Biochemist: The target is a late embryogenesis abundant protein, LEA-2 subgroup domain-containing, from a Chlorobiota bacterium.

Target sequence: MKEVQFRIGSVSGVSIGGVNVRGKSKVTDFSVSETIALANKVASKSLPLSITVNLEARNPNESVQGNGISMNGIATLRSMEWRLLIDGVPTISGIIQGPITLPAGGETVIIPITTEFNLFSVFEERGYAGMAKLAFALANPGSANVSVTVDAKPVIETFFGNMTYPDRITIIEKEFN

Starting binder: SDDDYRLRKVEYEVTFVNPDTGDTITVTVPIYGYSNDDDDDDFLEQIGLTPEDLMMYALILLFIEPLINFLFGNN

The two are predicted to dock like this:
Amino acid sequence: MKEVQFRIGSVSGVSIGGVNVRGKSKVTDFSVSETIALANKVASKSLPLSITVNLEARNPNESVQGNGISMNGIATLRSMEWRLLIDGVPTISGIIQGPITLPAGGETVIIPITTEFNLFSVFEERGYAGMAKLAFALANPGSANVSVTVDAKPVIETFFGNMTYPDRITIIEKEFN
Amino acid sequence: SDDDYRLRKVEYEVTFVNPDTGDTITVTVPIYGYSNDDDDDDFLEQIGLTPEDLMMYALILLFIEPLINFLFGNN
């Protein structure tokens, strides 16, 4: 049986501290009230990052039916742990909860995922030295020098049983894996 | 004076030092808050922020722009 293929289709619905950041390209695009809200979230040590990623999946397996024989090619995504890595360091992680049906025949299924976590906790775990290193990684001119990747560990159920992924798979924009 | 209590803007500079290279980066952090002090010396204290809060806010401001560019993939 063929493996289910994944890619990142689009990103929508990004907010930091309750402030929608879609359409903003720099810090000066924040209003006075939005700036005050962000500072207050930092003071309270509660800065939620919310993001919606429209993941795309396709199941290339065919269903076979005829001559009294039927084979169901449907796959079900039960769950998928994912991580965002900056320069090979895991920064943000989440989990897609299923069940999500992936029809046979390679039809693209859009899986909108929304995750939220406290961004303050991620930065605090690194200590001063780690925060300084992260600041330089994030501030490097030209994102071409910063490696950003997503990896995942999907749990998929098929007619033949569970499809096992012994290693994390890399999910990239535009190309199905 | 109570009559001078108003919304103020104070800009802070926060400098990070790369521990591997010694290189520096400085972030200008705009802080808004209601205060009755004409002097900036205790502004953060009056609005309930610490120097650590300021450092963390500077880091978040640095994070926002690369995050937006990564997520939306445009200039």

Structural biologist: All structures and outcomes here are computed predictions, with no binding measurements behind them.

Biochemist: Is predicted binding better after the binder mutation F72Q, or not?

Structural biologist: Not better; about unchanged. F72 lies against the target's R22, whereas glutamine hydrogen-bonds to the backbone of target V21. The exchange seems roughly even, and the starting binder remains our template.

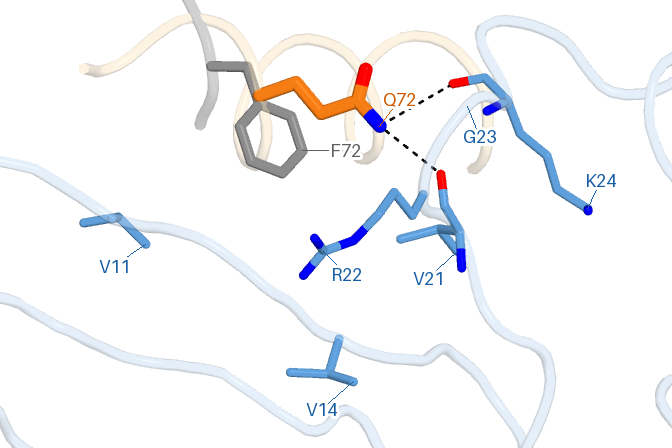
F72Q near target V21 and R22, with the old side chain gray, the new one orange and target residues blue. Dashes in these pictures mark polar contacts in a single prediction; the text follows the consensus of the predictions, so the two can differ.

Biochemist: Is modelled binding worse or better with E65L?

Structural biologist: Better, so this becomes the template. In the binder's second helix, E65 touches target K26 and hydrogen-bonds to the V27 backbone. Leucine instead meets V21, K24 and F30, a largely greasy patch that probably suits it. The pose also shifts, so the gain may not be entirely local.

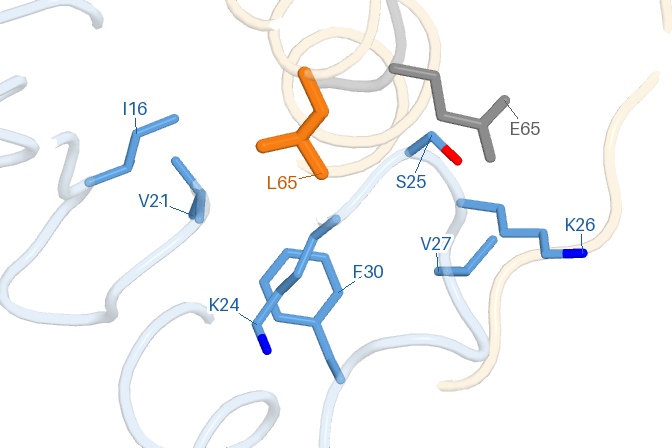
E65L with target V21, K24, K26, V27 and F30.

Biochemist: Up, down or flat: predicted binding after L49T, E52R and D53E?

Structural biologist: Down, and the template stays. Binder loop residue 49 loses its hold on target A39 and A43. E53 touches A43 but lacks the salt bridge D53 makes with target K45. Neither residue at 52 makes steady contact. Either loss could matter.

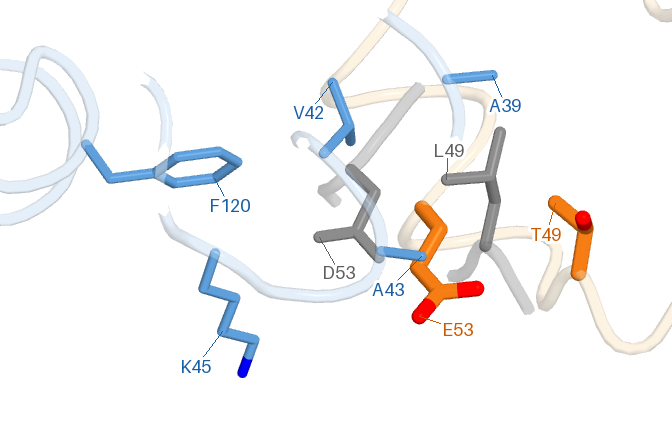
D53E and L49T with target A39, V42, A43 and K45.

Biochemist: What's your best estimate: does L62F strengthen, weaken or preserve binding?

Structural biologist: Strengthens, by this estimate, and we keep it. Leucine only grazes target A135, while the larger ring rests on V27. Binder Y57 and N69 also gain hydrogen bonds to the target backbone. The extra bulk may seat the helix better.

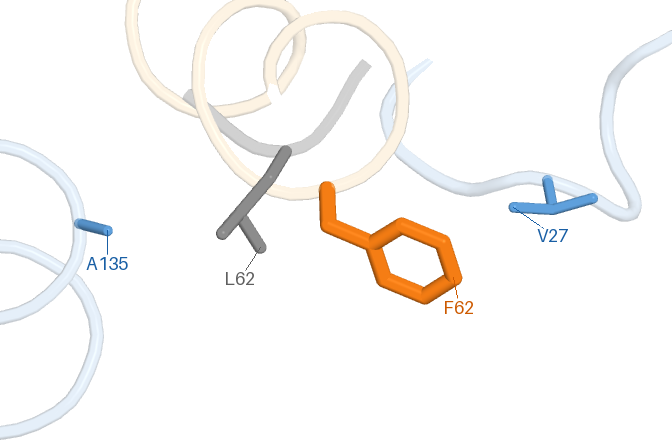
L62F with target V27 and A135.

Biochemist: Does the Y32E, E52F, F63Y mutant weaken or strengthen the modelled association?

Structural biologist: Weakens it, so we drop it. F52 finds new contacts around target Y128 and M131, and Y63 adds A139 to A135 and L138. But E32, on the binder's second strand, loses target I36, and binder Y57 loses its hydrogen bond. Placing a charge beside hydrophobic V32 on the target may outweigh the gains.

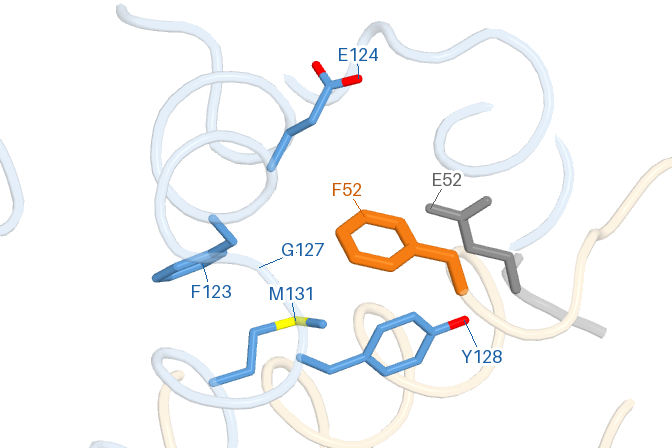
E52F with target E124, G127, Y128 and M131.

Biochemist: Would you expect F70Y to help the binder engage?

Structural biologist: No, predicted engagement seems unaffected, and F70 stays. The ring still lies on target F176, though it leaves K174, and the hydroxyl finds no hydrogen-bond partner on the target.

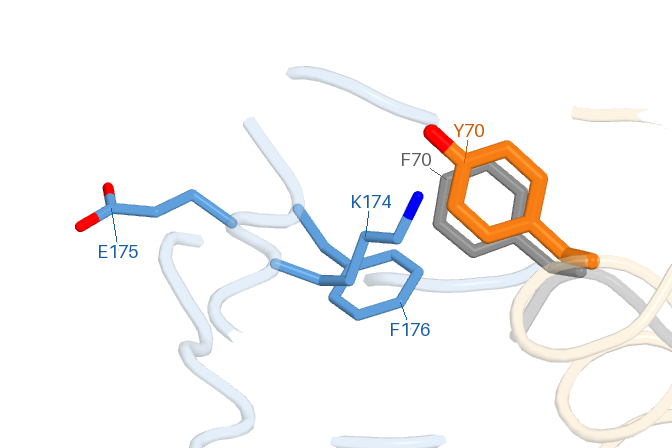
F70Y with target K174 and F176.

Biochemist: Is computed binding better after T50I, L65M and F72T?

Structural biologist: No, it's worse, so none is kept. I50 just brushes target K45, and M65 retains leucine's partners while adding K24. In this template F72 reaches target V11, I51 and V53; threonine keeps only V11. That lost hydrophobic coverage is a plausible cause.

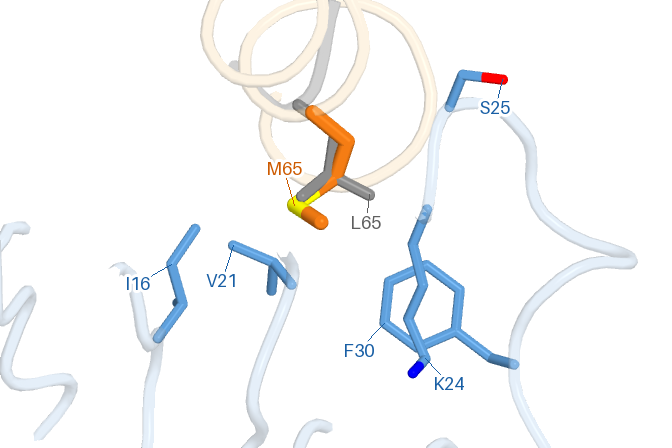
L65M with target V21, K24 and F30.

Biochemist: Worse or better in the prediction with D23E?

Structural biologist: Neither; the template stands. Both acids sit against target F136 from the binder's second strand, and the extra methylene reaches nothing new.

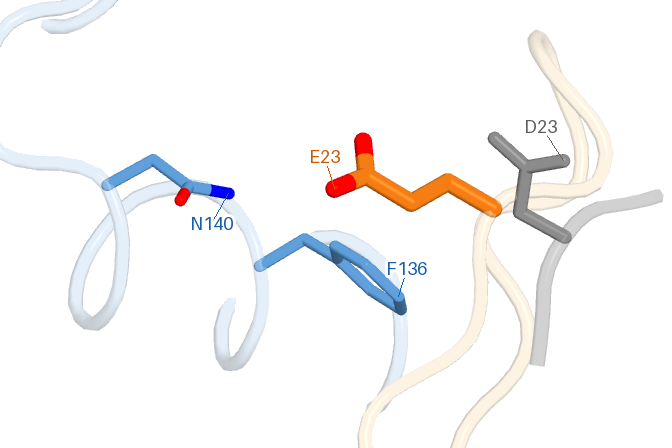
D23E with target F136 and N140.

Biochemist: And N18L, Y32H and I64Y: is predicted binding up, down or flat?

Structural biologist: Sharply down, and we discard them. L18 extends from target F136 to A132 and K133, H32 keeps V32 and I36, and position 64 has no steady partner before or after. Binder L67 and F70 lose target F176, but the mutated residues' own contacts don't explain such a fall.

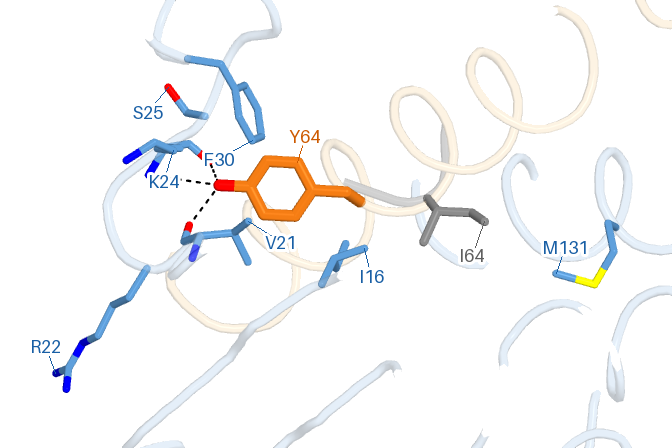
I64Y with target I16, V21, K24 and F30.

Biochemist: Would you estimate that L49F, M55R and F70Y strengthen, weaken or preserve binding?

Structural biologist: Strengthen, by this estimate, and all three enter the template. F49 adds target V42 to A39 and A43, a nonpolar helix face suited to a ring. R55 stays on target Y128, and Y70 on K174 and F176. F70Y alone is neutral, which points toward the other two or the combination.

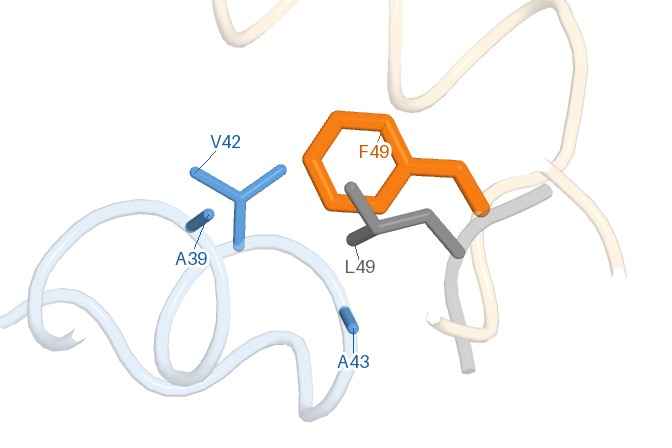
L49F with target A39, V42 and A43.

Biochemist: Do Y57M, F63W and N74E weaken or strengthen the predicted association?

Structural biologist: They weaken it and are dropped. M57 keeps target L38 and A39 but loses V42 and the hydrogen bond to T35. W63 adds L138 and a bond to the A135 backbone, while E74 hardly reaches R22. Losing the ring at 57 may be the cost, though nothing isolates it.

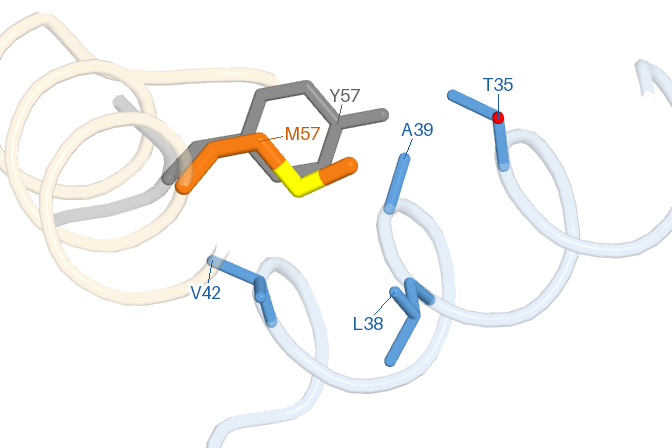
Y57M with target T35, L38, A39 and V42.

Biochemist: Should G48V, F62V and N74D help engagement?

Structural biologist: No, they're predicted to hinder it badly, so the template holds. V48, like glycine, only skims target A43, and D74 scarcely meets R22. V62 nearly loses target V27, consistent with that site preferring bulk. Replacing a loop glycine could also strain the binder.

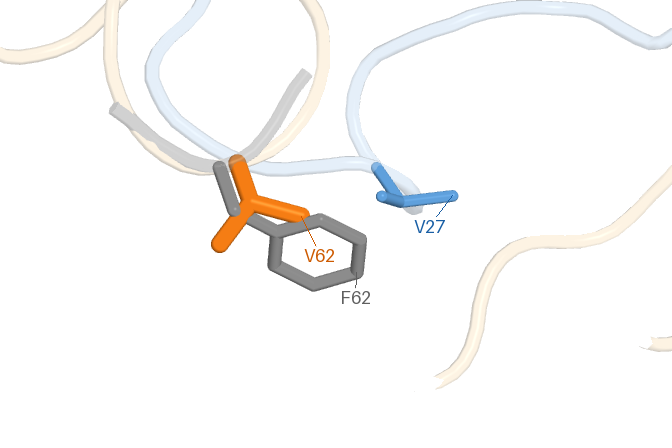
F62V with target V27.

Biochemist: Is modelled binding better after D23E, P66A and I68R, or not?

Structural biologist: Better, yes, giving a new template with a shifted pose. P66 barely meets target S25, whereas A66 nestles against A135, L138 and A139; removing proline may also regularize the helix. Position 68 leaves target V14, I16 and L49, and arginine runs along V21, R22, K24 and S25, hydrogen-bonding to the R22 backbone. E23 adds a hydrogen bond to target N140. D23E alone is neutral in the earlier template, but the credit here can't be divided.

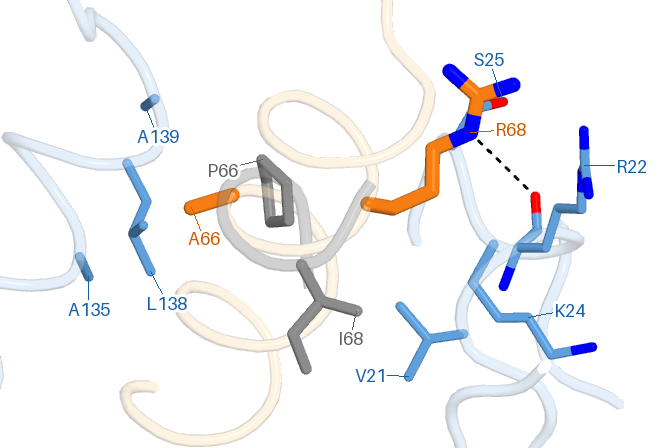
I68R and P66A with target R22, K24, A135, L138 and A139.

Biochemist: Is predicted binding worse or better with F49Y, L59I and I64N?

Structural biologist: Much worse; none stays. Y49 hydrogen-bonds to the backbone of target A39, and I59 keeps leucine's partners. I64 now sits among target I16, V21 and F30, and asparagine retains only I16. A polar amide in that greasy pocket is the likeliest culprit.

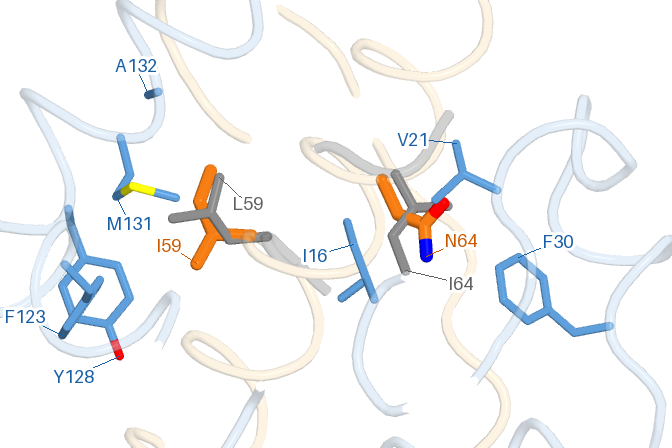
L59I and I64N with target I16, V21, F30, Y128 and M131.

Biochemist: Up, down or flat for computed binding after F49L?

Structural biologist: Flat, so F49 remains. Leucine loses target A39, and binder D53 loses its salt bridge, while binder I64 picks up target L38. The ring at 49 appears dispensable in this pose.

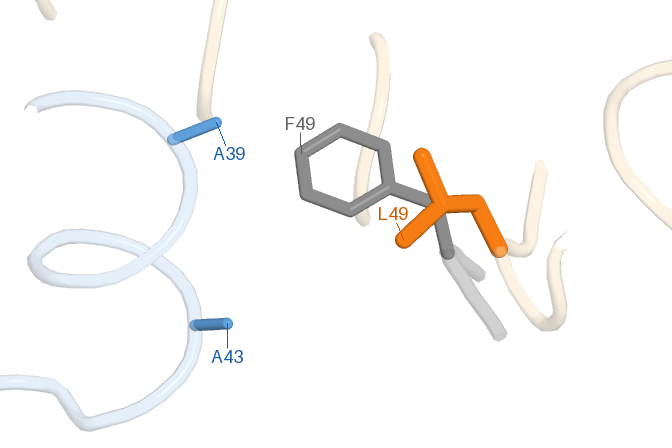
F49L with target A39 and A43.

Biochemist: By your estimate, does Y32R strengthen, weaken or preserve binding?

Structural biologist: Weakens, by this estimate, so tyrosine stays. It covers target V32, T35 and I36, while arginine makes no lasting contact. This mostly nonpolar surface seems to favor a ring over a flexible, charged chain.

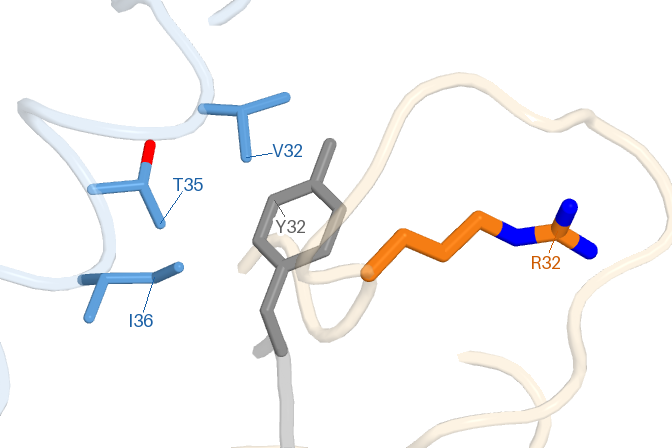
Y32R with target V32, T35 and I36.

Biochemist: Does the F16L, Y57F mutant weaken or strengthen the modelled association?

Structural biologist: Strengthens it, and it becomes the template. On the binder's first strand, L16 keeps target F136 but releases Y128, and nearby binder P19 gains A129 and A132. F57 gives up the hydrogen bond yet lies against target T35, L38, A39 and V42. The hydroxyl thus looks unnecessary, though either mutation could supply the gain.

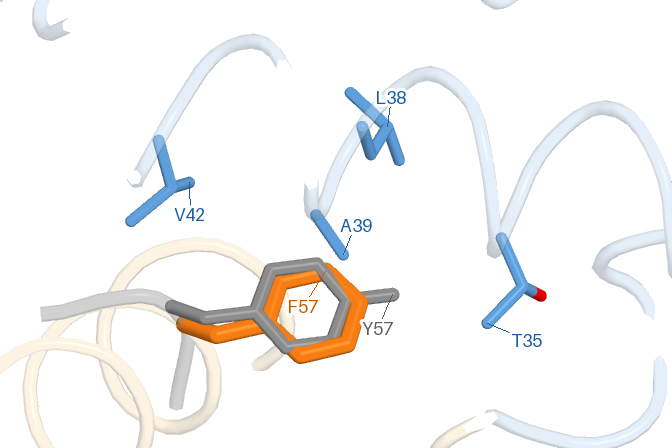
Y57F with target T35, L38, A39 and V42.

Biochemist: Would you expect I64Q, L67A and F72K to help engagement?

Structural biologist: No, they should hinder it, so we keep the template. Q64 hydrogen-bonds to the backbone of target V19 but loses K24 and L38. A67 only brushes V21 and L138, which leucine covers, and K72 abandons V14 and R22. All three remove hydrophobic surface, probably more than new hydrogen bonds repay.

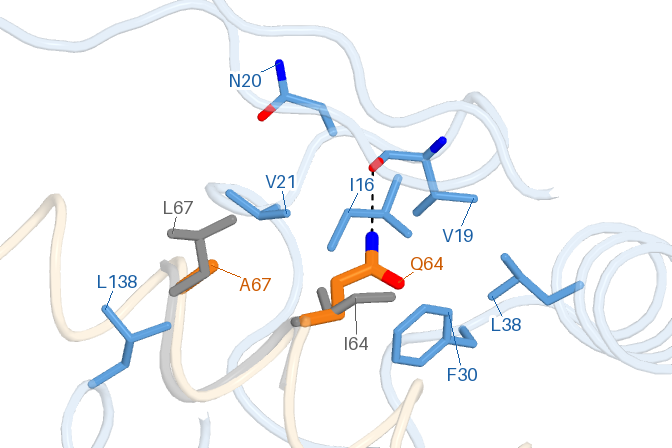
I64Q and L67A with target I16, V19, V21, F30 and L138.

Biochemist: Which design comes out best overall?

Structural biologist: The one carrying F16L, D23E, L49F, M55R, Y57F, L62F, E65L, P66A, I68R and F70Y. It is predicted to bind far better than the start, with a confidently modelled interface.

Final binder: SDDDYRLRKVEYEVTLVNPDTGETITVTVPIYGYSNDDDDDDFLEQIGFTPEDLRMFALILFFILALRNYLFGNN

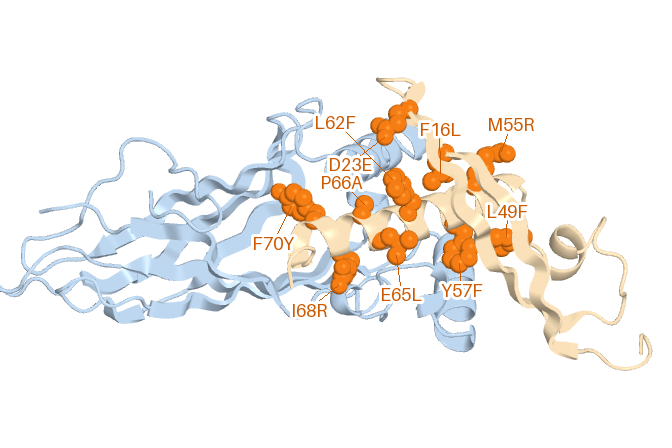
The final complex, with the target pale blue, the binder pale orange and side chains that differ from the start as orange spheres.

Biochemist: So what does this target want from a binder?

Structural biologist: The predictions favor a hydrophobic second helix lying between the target's nonpolar patches. Binder F57 covers target L38, A39 and V42; F62, F63 and a small A66 meet the stretch from A135 to A139; and I64 and L67 gather around V21. Single mutations support leucine over glutamate at 65, phenylalanine over leucine at 62, and tyrosine over arginine at 32. Polar groups can fit nearby, with binder R68 reaching the backbone of target R22, while the binder's strands meet F136 through positions 16, 18, 23 and 25. Position 49 takes leucine or phenylalanine, and 70 either phenylalanine or tyrosine.

The predictions argue against a charge at 32 and, on the weaker evidence of combined mutations, against polar residues at 64, losing the ring at 57, or shrinking 62 or 67. An added hydrogen bond is no reliable substitute for a well-fitted hydrophobic side chain.